Target, the nucleoside diphosphate kinase regulator from Pseudomonadaceae: MRQIAQPIITQTDYQQLDRLLDSLEEFGPAAEALEEELERAKVVPPDEAEGVVTMHSQVHCREEGSGKEYHLRLVYPNEAREEGTVSVLTPVGSALLGQTIGQRVECTAPGGKTLHLSLLELEPTAKAVGY

Starting design, a 116-residue nanobody (VHH): QVQLVESGGGLVQPRGSLRLSCAASGFTISNSTISWYRQAPGKEREMVSTIFLVLDDTNYSDSVKGRFTISRDNAKNTVYLHMNSLKPEDTAVYYCNAEYENRNPWGQGTQVTVSS

The site on the target combines nonpolar and aromatic residues from strands (Y70, L72, V86, L115, L117), a helix (P91, V92) and a loop (P110). It also includes the charged E83 and K113, and a loop-to-helix segment from F27 to A31. Numbering is sequential along each chain and follows no antibody scheme. All structures and binding outcomes described here are computed, and none is an experimental result.

The first mutant carries D56E and D57G in CDR2 and is a poorer predicted binder than the start. One replacement lengthens an acidic side chain, and the other removes one and frees the backbone. Neither design can be placed reliably on the target, so contacts offer no explanation. The start remains the running best.

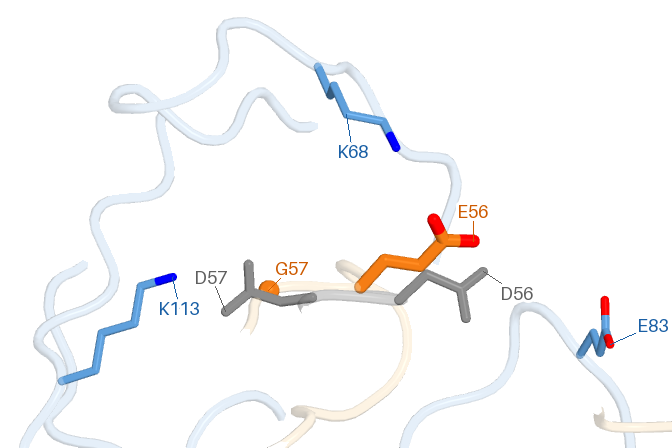
D56E and D57G with target K68, E83 and K113; in close-ups, old side chains are gray, new ones orange and target residues blue. The close-ups each come from a single predicted structure, whose polar contacts are dashed; the text counts only contacts that most of the models share.

With V54P, also in CDR2, predicted binding is greatly improved. The nanobody now adopts a defined pose, with P54 against target L72 and V92. Valine and proline are both small and nonpolar, so the gain may come from the proline ring restricting the loop to a shape that suits this hydrophobic patch. This mutant becomes the running best.

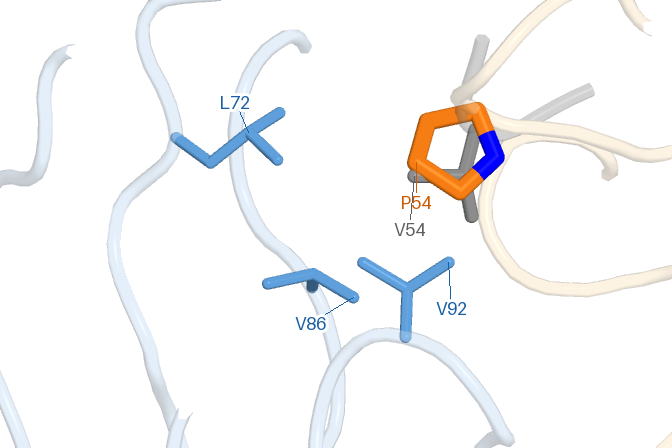
V54P with target L72, V86 and V92.

Combining F52W and L55F in CDR2 with E101A in CDR3 is computed to be unfavorable. W52 exchanges target P91 for T108, F55 lacks the backbone hydrogen bond that L55 makes to target Y70, and A101 rests against target P77. Despite new contacts with target E83, binder P54 loses its packing and N31 its bond to the target S87 backbone. The larger aromatics may displace CDR2, though no replacement is tested alone, and none is kept.

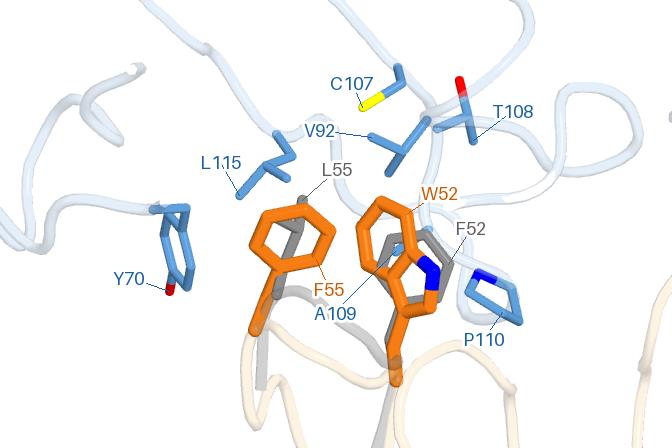
F52W and L55F with target Y70, V92, T108, P110 and L115.

The CDR1 pair S30I and T33S leaves predicted binding essentially unchanged. Whereas S30 only grazes target T85, the longer I30 lies against target R81 and E82, and position 33 meets target P110 with either side chain. Binder N74 trades packing for a hydrogen bond at target E83, while L55 loses target L115. Gains and losses may cancel, and the running best stands.

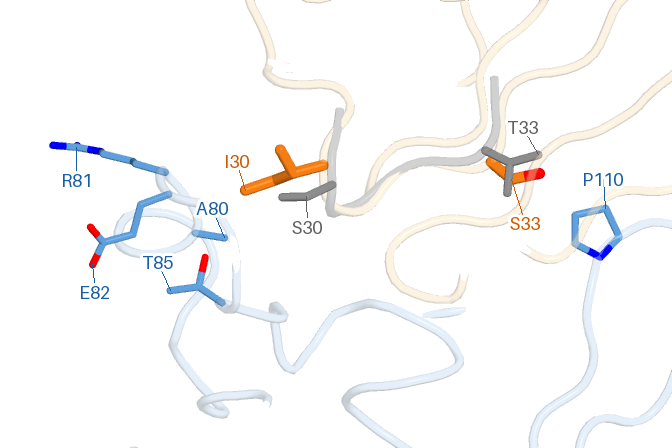
S30I and T33S with target R81, E82, T85 and P110.

N102D in CDR3 is computed to be about neutral. N102 hydrogen bonds to the backbone of target E26 and G28, whereas D102 bonds to that of target G28, A30 and A31 and fits against P29. A carboxylate suits the exposed amide groups at the start of a helix, but the cost of desolvating it may offset the benefit. The running best is retained.

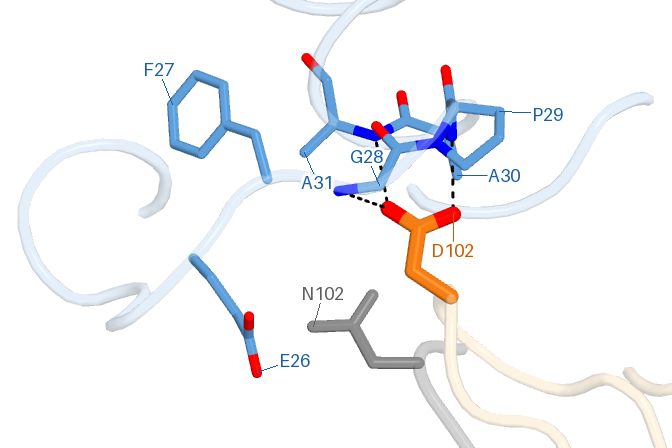
N102D with the target segment from E26 to A31.

Predicted affinity decreases sharply with P54Y, which is discarded. The proline's contacts with target L72 and V92 give way to a complex with no reliable arrangement. Tyrosine probably both crowds the patch and releases the backbone restraint.

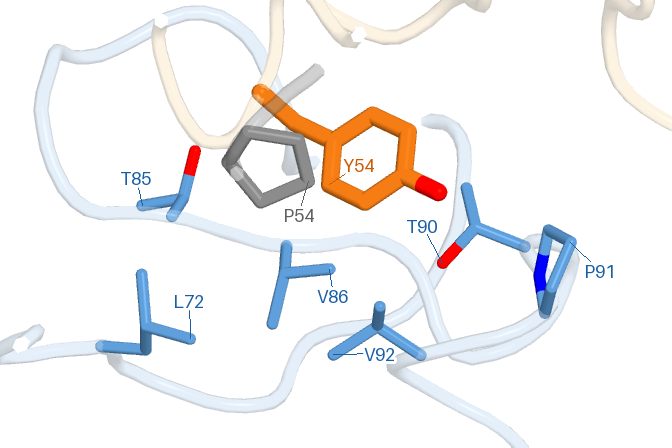
P54Y with target L72, V86, T90 and V92.

The CDR2 mutant with F52W, D57T and N59L is predicted to bind more weakly and is not kept. T57 cannot form the salt bridge that D57 makes with target K113, and L59 only brushes target P110 and G111. W52 retains the phenylalanine's contacts, but P54 again leaves target L72 and V92. That loss in both tryptophan mutants suggests, without proving, that the larger ring disturbs the loop.

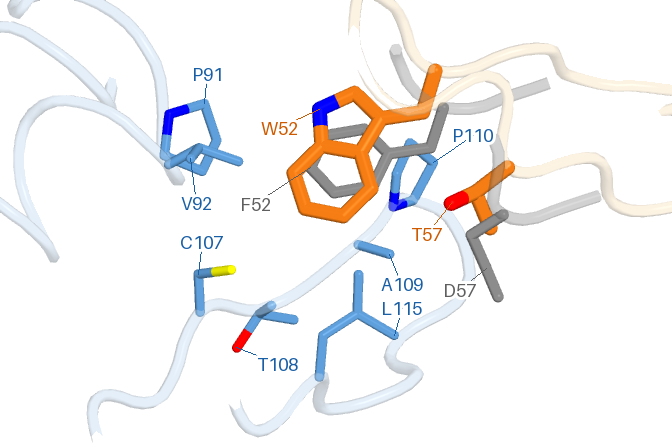
F52W and D57T with target P91, V92, T108, P110 and L115.

F52L together with D56V reduces predicted binding, so both are dropped. F52 spans target P91, V92, C107, A109, P110 and L115, of which L52 reaches only A109 and P110. Binder P54 and L55 also lose some packing, while position 56 stays marginal to the interface. Loss of the broad aromatic face is the likelier cause, although the pair is not separated.

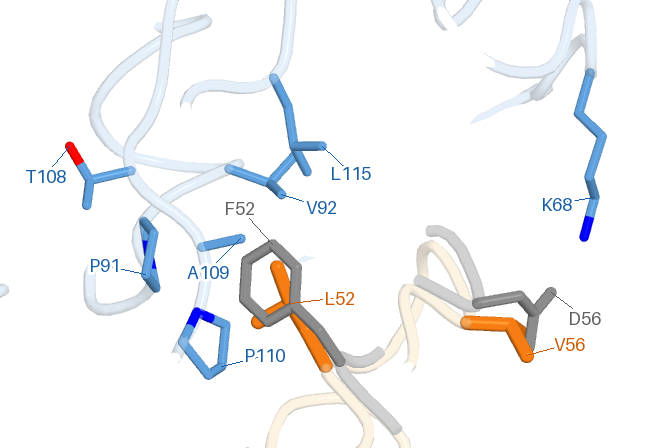
F52L and D56V with target K68, P91, V92, A109, P110 and L115.

On its own, T33S gives a poorer predicted binder and does not replace the running best. Serine lacks the threonine methyl group, yet both residues sit against target P110, and the contacts do not account for the difference.

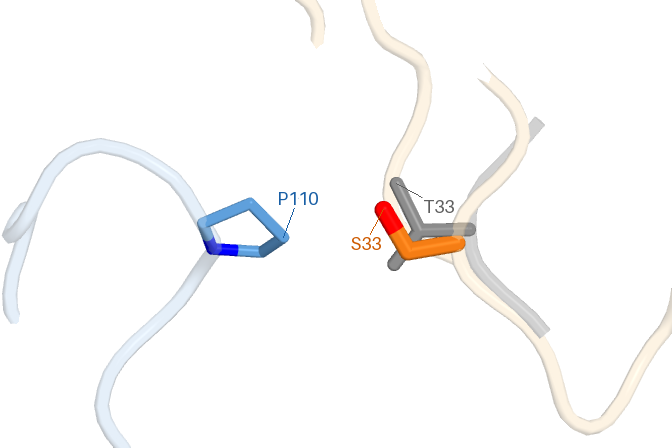
T33S with target P110.

When S30I, T33S and N102D are combined, predicted affinity increases. I30 again meets target R81 and E82, S33 stays on target P110, and D102 engages the backbone of target G28, A30 and A31. Binder E101 and N74 gain hydrogen bonds to target S87 and E83, respectively, although P54 loses target V92 and L55 loses target L115. Neither the CDR1 pair nor N102D helps separately, so the two loops may reinforce each other. All three replacements enter the running best.

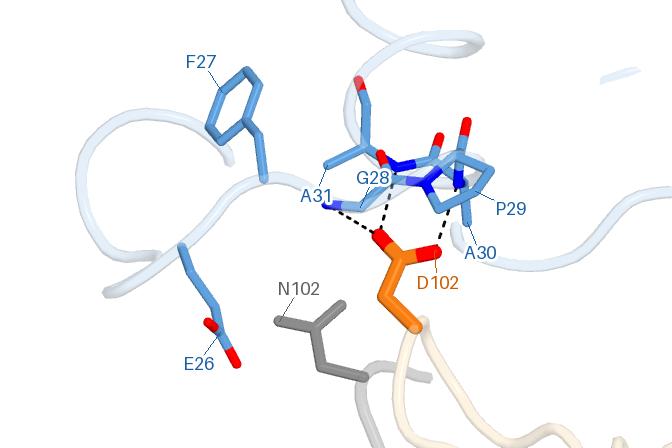
N102D in the combined mutant, with target residues E26 to A31.

L55Y is computed to be strongly unfavorable and is rejected. L55 nestles among target Y70, V92 and L117 and makes a backbone hydrogen bond with that Y70, whereas the mutant has no dependable pose. A long, rigid ring with a polar tip is probably a poor match for this largely nonpolar space.

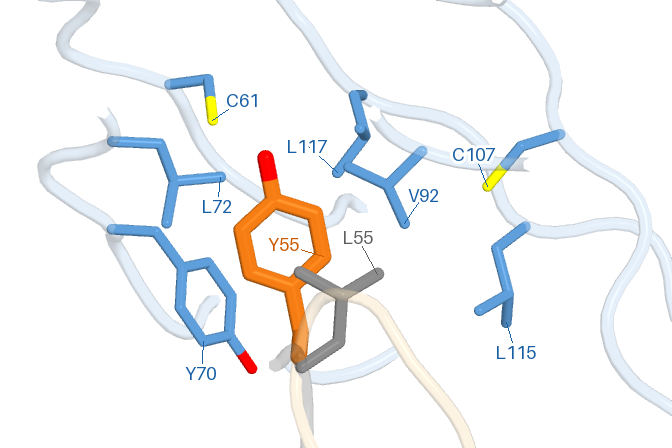
L55Y, superimposed on the earlier design's pose, with target Y70, L72, V92, L115 and L117.

The P54M mutant is predicted to bind far more weakly, and proline stays. P54 touches target L72 in the running best, while M54 lies against target V86, T90 and V92 instead. Meanwhile, binder F52 loses target P91 and D57 loses target L115. Hydrophobic contact at position 54 thus appears insufficient, perhaps because a flexible side chain cannot hold its neighbors in place as proline does.

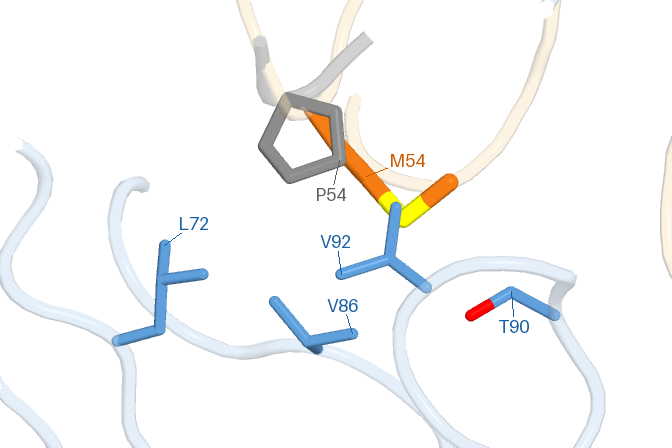
P54M with target L72, V86, T90 and V92.

Pairing P54H with E101Q yields a much poorer predicted binder, which is set aside. In the running best, P54 contacts target L72, and E101 rests on target P77 and hydrogen bonds to target S87. The mutant cannot be positioned with confidence. Histidine fits the pattern of other departures from proline, but removal of the charge at position 101 may also contribute.

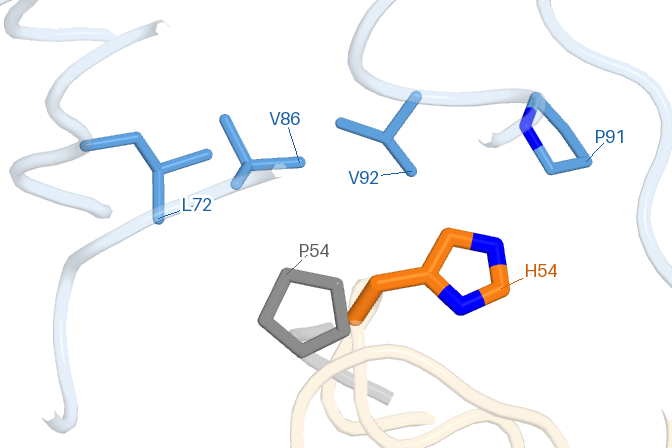
P54H, overlaid on the earlier design's pose, with target L72, V86, P91 and V92.

With S32A in CDR1 and T50V in CDR2, the nanobody is predicted to bind more tightly. T50 scarcely reaches target P110, whereas V50, with a methyl in place of the hydroxyl, packs against that nonpolar ring. Binder P54 also regains target V92. Position 32 makes no steady target contact with either residue, but an effect on loop shape cannot be excluded. Both replacements are carried forward.

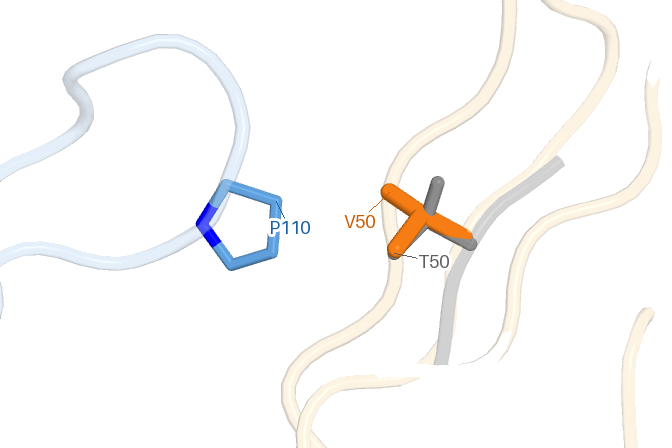
T50V with target P110.

Predicted binding is greatly reduced by the combination of P54F, D57L and E101G, and the running best is unchanged. The replacements remove the proline that sits on target L72, V86 and V92, the aspartate paired with target K113, and the glutamate that meets target P77, L89 and S87. No reliable pose remains, and the loss cannot be assigned to any one of them.

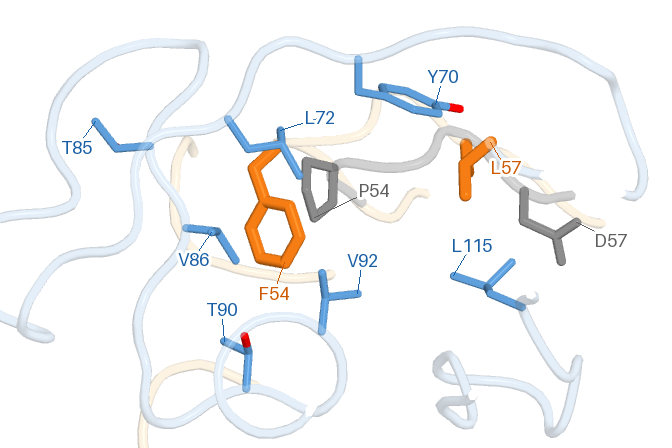
P54F and D57L with target Y70, L72, V86, V92 and L115.

The best design overall carries S30I, S32A, T33S, T50V, V54P and N102D. It is a far better predicted binder than the start, and its interface is modelled with moderate confidence.

Final design: QVQLVESGGGLVQPRGSLRLSCAASGFTIINASISWYRQAPGKEREMVSVIFLPLDDTNYSDSVKGRFTISRDNAKNTVYLHMNSLKPEDTAVYYCNAEYEDRNPWGQGTQVTVSS

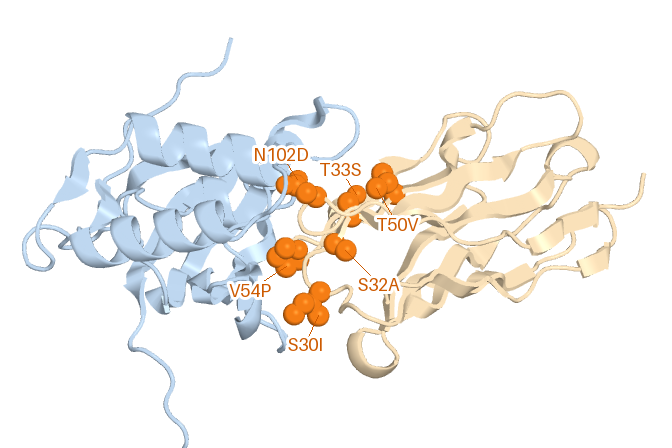
The final complex, with the target pale blue, the binder pale orange and side chains that differ from the start as orange spheres.

Against this target, the predictions favor a closely fitted, largely nonpolar CDR2. Proline at binder position 54, over target L72, V86 and V92, is the best-supported preference. Around it, they favor leucine at 55 against target Y70 and L117 and, on evidence from combined replacements, phenylalanine at 52 across target P91, V92 and P110, valine at 50 on target P110, and aspartate at 57 opposite target K113.

Outside this core, the favored design places isoleucine at 30 along target R81 and E82 and aspartate at 102 at the start of the target helix, a pairing that improves predicted binding as a set with T33S. It also keeps the polar links from binder N31 to the backbone of target T85 and S87, from E101 to target S87, and from framework R72 and N74 to target E83, although none is tested in isolation. The predictions argue against larger or more flexible residues at 54, tyrosine at 55 and T33S alone. More tentatively, they disfavor phenylalanine at 55, tryptophan or leucine at 52, and loss of the negative charge at 57.